# Side-chain swaps in a nanobody against a DUF3168 protein

The target was a DUF3168 domain-containing protein from Roseobacteraceae.

Target sequence: MIEPSIAFQTAVRTALVTDPAVSALVPANSVRAGSTRPENLPCIILANPVTQHLGRTACGGYLTRVLINLHIWALEEGADMARQIGGAVSLALWDAPPTAEVGIDAFERPSFSFMRDPDPQLAYCHGVGTVEGAIRWRV

Starting nanobody, numbered sequentially along its chain: EVQLVESGGGLVQPGRSLTLSCAASGFTVSDLTMGWYRQAPGKQRELVAAINRRGTYIADSVKGRFTISRDNAKNSIYLQMNSLRPEDTALYYCAATDHDRGEQYWGQGTQVTVSS

All structures and binding outcomes described here were computed, and none was measured.

1. Histidine in place of the nanobody's Tyr57 was predicted to impair binding severely. The tyrosine, in CDR2, had rested against Ala21 in a target helix, whereas the variant could not be placed reliably on the target. A smaller, more polar ring may have been a poor cover for the alanine's methyl group. The starting design remained the baseline.

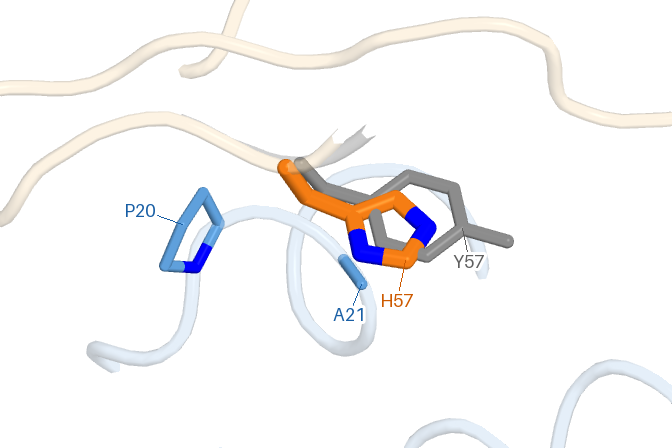
Histidine (orange) in place of Tyr57 (gray), with target Pro20 and Ala21 in blue. Throughout, dashed lines are the polar contacts of just the one model drawn; the description keeps to bonds found in a majority of the models.

2. With alanine in place of Gln104 in CDR3, the modelled interaction became much weaker. Glutamine had formed a hydrogen bond to the backbone of target Ala24. Alanine has neither the reach nor the polar group for that, which may be why no dependable complex emerged.

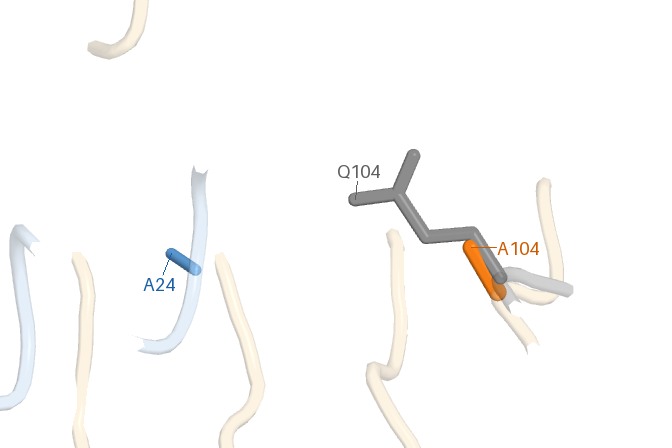
Alanine in place of Gln104, beside target Ala24.

3. Phenylalanine in place of Thr97 was expected to hurt badly. This CDR3 threonine had hydrogen-bonded to the backbone of target Ala24 while leaning on Pro27. The swap removed the hydroxyl and put a large ring into what was probably a snug space, and the nanobody's position became uncertain.

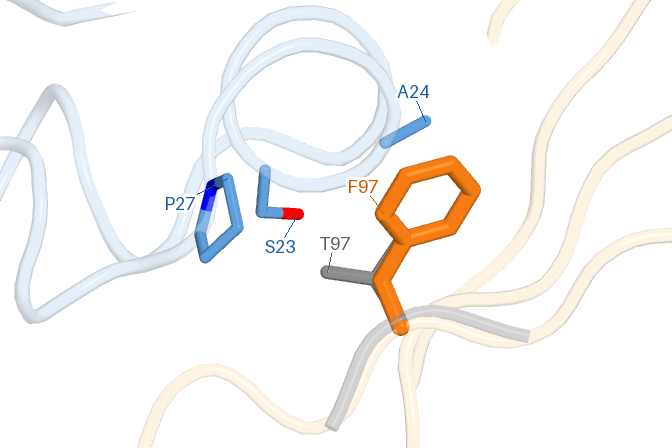
Phenylalanine in place of Thr97, overlaid on the baseline pose, with target Ser23, Ala24 and Pro27.

4. The nanobody with arginine in place of Gln104 was predicted to bind more tightly, and it became the baseline. The glutamine's hydrogen bond was gone, and arginine only grazed target Ala24, Leu25 and Pro42, so these contacts did not explain the gain. Unlike alanine, however, arginine preserved a long, polar side chain at this CDR3 position.

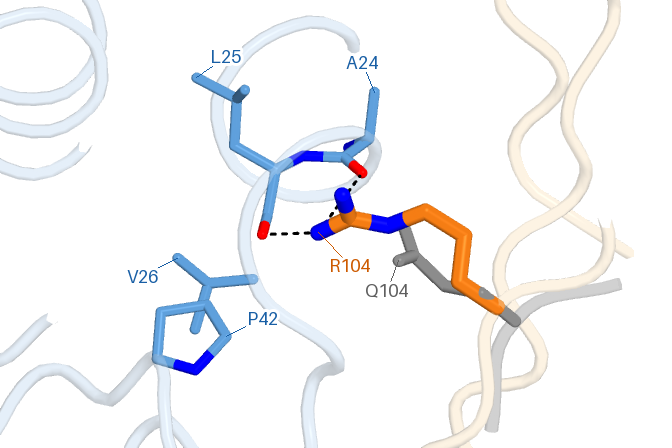
Arginine in place of Gln104, near target Ala24, Leu25, Val26 and Pro42.

5. Tyrosine in place of Arg54 in CDR2 strengthened the modelled interaction. Arginine had both touched target Thr18 and hydrogen-bonded to it, while tyrosine kept only the packing. A flat, fairly rigid ring may have settled against the threonine at less cost than a flexible, charged chain. The baseline now carried Tyr54 along with Arg104.

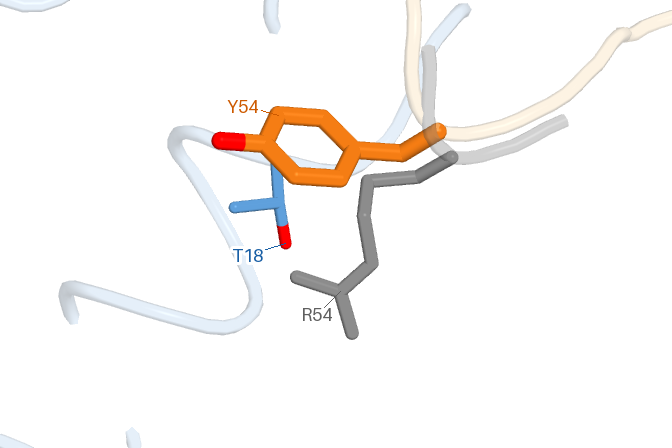
Tyrosine in place of Arg54, next to target Thr18.

6. Tryptophan in place of Arg104 was far inferior by the score. In the baseline, arginine had brushed target Ala24, Leu25 and Met81. The variant docked differently, with tryptophan against target Met115, Asp117 and Pro118 and hydrogen-bonded to His126. Richer contacts for one residue thus did not mean a better complex, and Arg104 stayed.

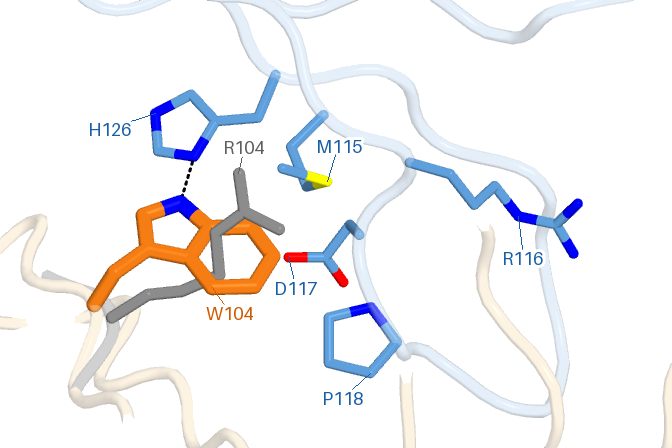
Tryptophan in place of Arg104, with the baseline overlaid on the variant's pose near target Met115, Asp117, Pro118 and His126.

7. Predicted binding fell sharply with leucine in place of Asn52. From CDR2, the asparagine had hydrogen-bonded to target Ser23 and the backbone of Thr18 while lying against Pro20. Leucine is similar in size but can make neither bond, so the lack of a convincing pose suggested that the amide mattered.

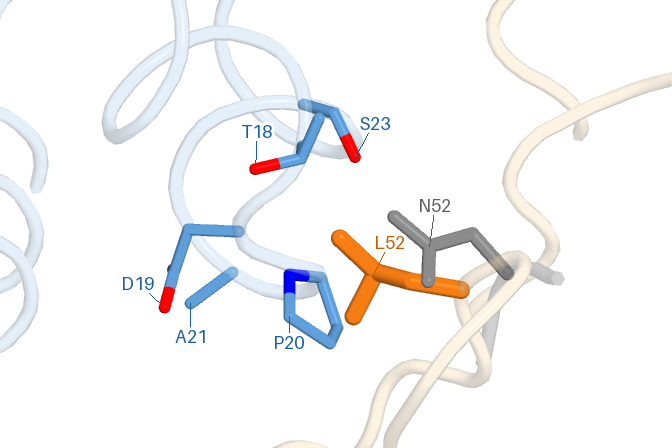
Leucine in place of Asn52, overlaid on the baseline pose, with target Thr18, Pro20 and Ser23.

8. Isoleucine in place of Ala50 greatly weakened the modelled interaction. The small CDR2 alanine had sat directly against target Pro20, and the variant found no reliable fit. Although a larger hydrophobic group can bury more surface, there was probably no room here for a branched one.

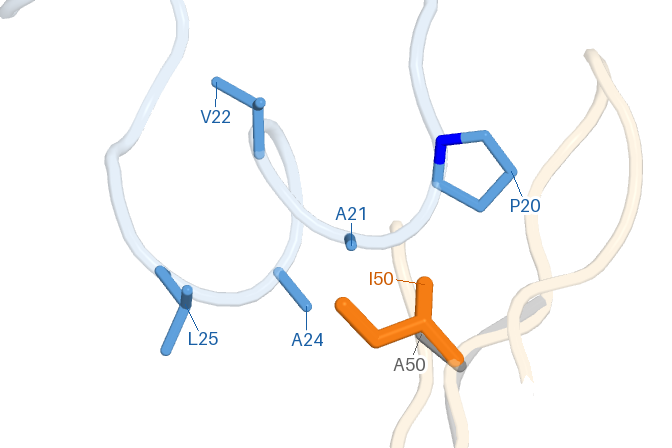
Isoleucine in place of Ala50, overlaid on the baseline pose, with target Pro20, Ala21, Ala24 and Leu25.

9. Glycine in place of Arg101 was expected to hurt considerably. The arginine had made only glancing contact with target Asn29, too little to explain why the variant lacked a well-defined pose. One possibility was that glycine, with its unusual backbone freedom, loosened the CDR3 loop.

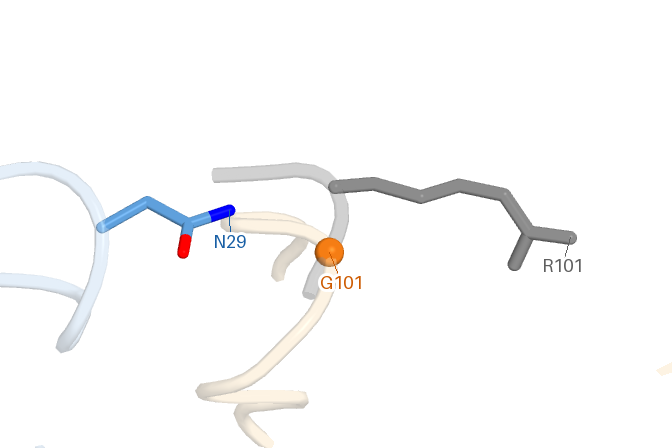
Glycine in place of Arg101, near target Asn29.

10. With aspartate in place of Arg104, the nanobody was predicted to bind far more weakly. Arginine's light touches on target Ala24, Leu25 and Met81 gave way to no consistent contact. The nanobody's framework also lost hydrogen bonds, from Gln44 to the backbone of target Asp80 and from the Arg45 backbone to target Gln84. The short, acidic side chain seemed to unsettle the interface beyond its own position.

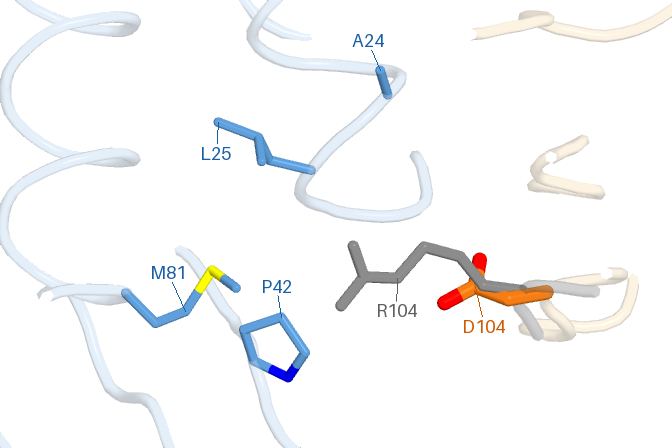
Aspartate in place of Arg104, with target Ala24, Leu25, Pro42 and Met81.

11. This round put phenylalanine in place of Asn52, and the result was much inferior by the score. The asparagine's links to target Thr18, Pro20 and Ser23 disappeared as the nanobody adopted another pose, with the ring against target Leu54, Ala106 and Ala134. As with leucine, a hydrophobic group apparently could not stand in for the compact amide.

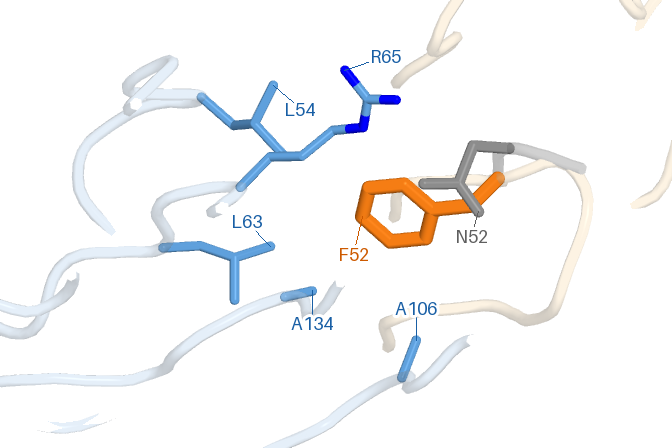
Phenylalanine in place of Asn52, with the baseline overlaid on the variant's pose near target Leu54, Ala106 and Ala134.

12. Leucine in place of His99 in CDR3 was predicted to impair binding greatly. Histidine had lain across target Ser23, Pro27 and Ala28 and hydrogen-bonded to the Ala28 backbone, but leucine kept only the packing against Ala28. Elsewhere, nanobody Thr33 gained contact with target Pro20, while nanobody Arg45 and Thr97 lost their hydrogen bonds to target Gln84 and Ala24, respectively. The polar ring may have helped seat the whole nanobody.

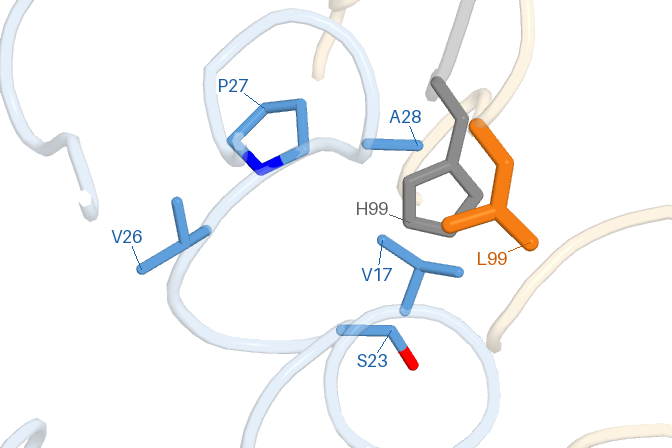
Leucine in place of His99, with target Ser23, Pro27 and Ala28.

13. The modelled interaction grew much weaker with valine in place of Tyr57. The tyrosine had covered target Ala21, and without it no trustworthy arrangement was found. Since neither a small hydrophobic group nor histidine's ring had served, the position seemed to need the reach of a larger aromatic side chain.

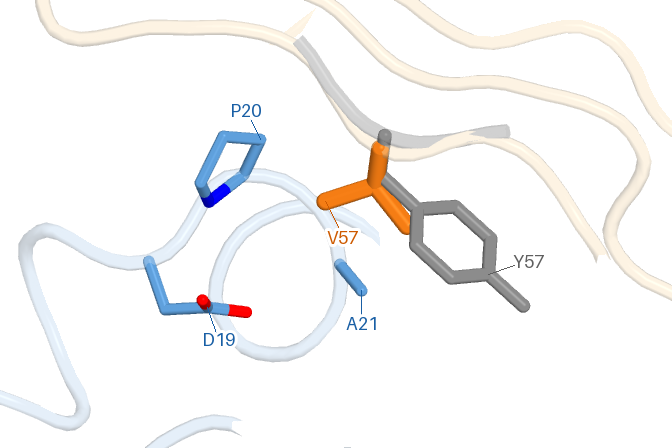
Valine in place of Tyr57, overlaid on the baseline pose, with target Asp19, Pro20 and Ala21.

14. Tyrosine in place of Gly55 was expected to do substantial harm. This CDR2 glycine had only skimmed target Pro20, and the variant's placement was unresolved. The ring may have crowded the target, or the loop may have needed a backbone turn that glycine adopts most easily.

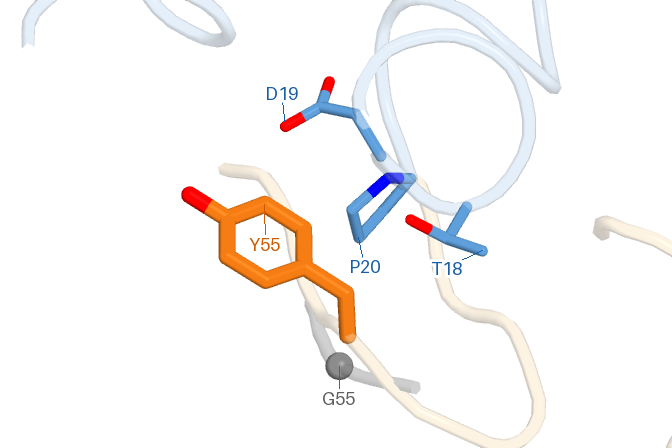
Tyrosine in place of Gly55, overlaid on the baseline pose, with target Thr18, Asp19 and Pro20.

15. Glutamine in place of Thr97 proved far inferior by the score. Like threonine, it hydrogen-bonded to the backbone of target Ala24 and met Pro27, but it no longer packed against Ala24. Nanobody Arg104 gained a hydrogen bond to the backbone of target Leu25, while nanobody Arg45 lost its bond to target Gln84. These modest shifts did not fully explain so large a drop, though both swaps at position 97 pointed to a preference for a short side chain.

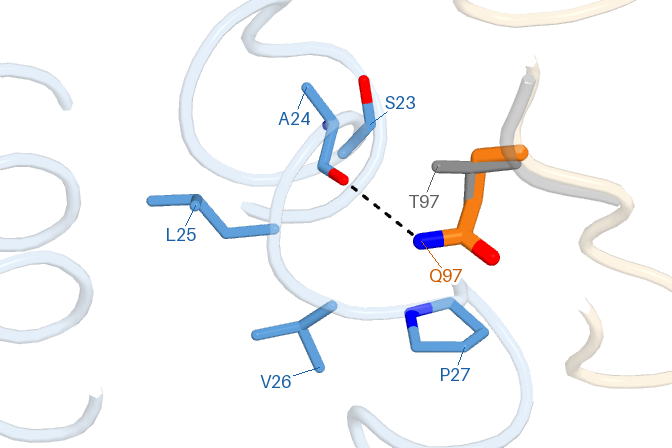
Glutamine in place of Thr97, with target Ala24, Leu25 and Pro27.

16. Asparagine in place of Tyr54 gave a nanobody predicted to bind more weakly. Both side chains lay against target Thr18, and a new hydrogen bond from framework Gln44 to the backbone of target Glu77 did not make up the difference. Tyrosine's broad ring probably offered a better packing surface than either asparagine or arginine, and it was retained.

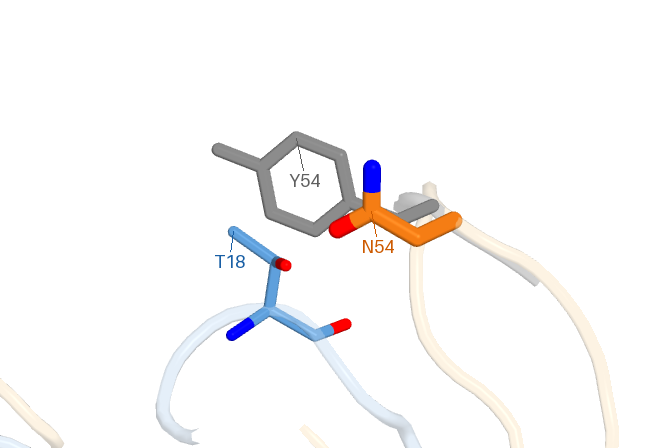
Asparagine in place of Tyr54, next to target Thr18.

17. Tyrosine in place of His99 caused a steep loss in predicted binding. Histidine had fitted against target Ser23, Pro27 and Ala28, with a hydrogen bond to the Ala28 backbone, whereas the variant could not be docked with any certainty. Taken with the leucine result, this suggested that both histidine's size and the placement of its nitrogens mattered.

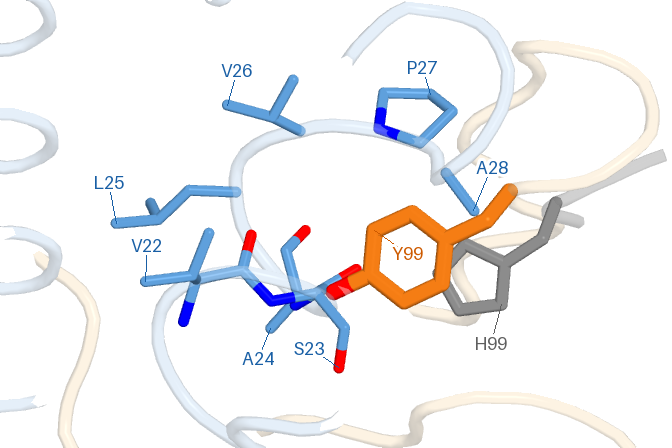
Tyrosine in place of His99, overlaid on the baseline pose, with target Ser23, Pro27 and Ala28.

The best design overall was the baseline set in round 5, with tyrosine in place of Arg54 and arginine in place of Gln104. It was far superior to the starting nanobody by the score, and its interface was modelled with confidence.

Final nanobody: EVQLVESGGGLVQPGRSLTLSCAASGFTVSDLTMGWYRQAPGKQRELVAAINRYGTYIADSVKGRFTISRDNAKNSIYLQMNSLRPEDTALYYCAATDHDRGERYWGQGTQVTVSS

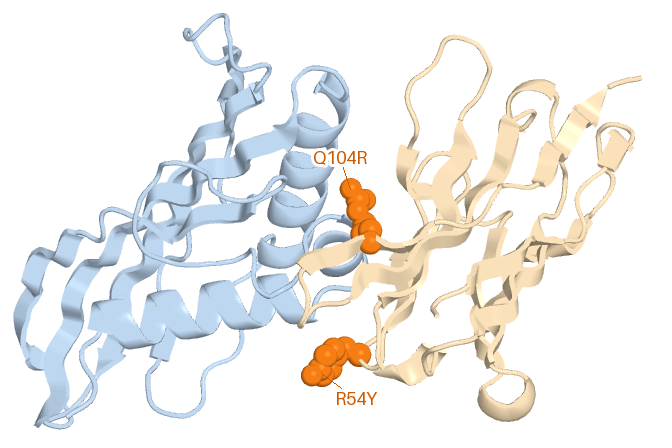
The final complex, with the target in pale blue, the nanobody in pale orange, and the Tyr54 and Arg104 side chains as orange spheres.

Against this target, the predictions favored a binder that fitted closely along the helix and loop from Thr18 to Asn29 and hydrogen-bonded to their backbone. Compact polar side chains suited the center of the nanobody's interface: the amide of Asn52, the hydroxyl of Thr97 and the imidazole of His99. Tyrosine was preferred at nanobody positions 54 and 57, against target Thr18 and Ala21, while Ala50 and Gly55 were best left small beside target Pro20. Position 104 did best with long, positively charged arginine, and Arg101 was worth keeping despite its slight contact.

Other nanobody residues took part but were never varied. Thr33, Tyr37 and Leu47 met the same target helix, Asp100 reached target Asn29, and Gln44 and Arg45 held a second patch at target Asp80 and Gln84.

The predictions argued against making the central polar residues hydrophobic or bulkier, enlarging the small ones, shrinking the tyrosines, or putting alanine, aspartate or tryptophan at position 104. Both predicted gains came from swapping long polar side chains with few contacts while leaving the closely fitted center intact.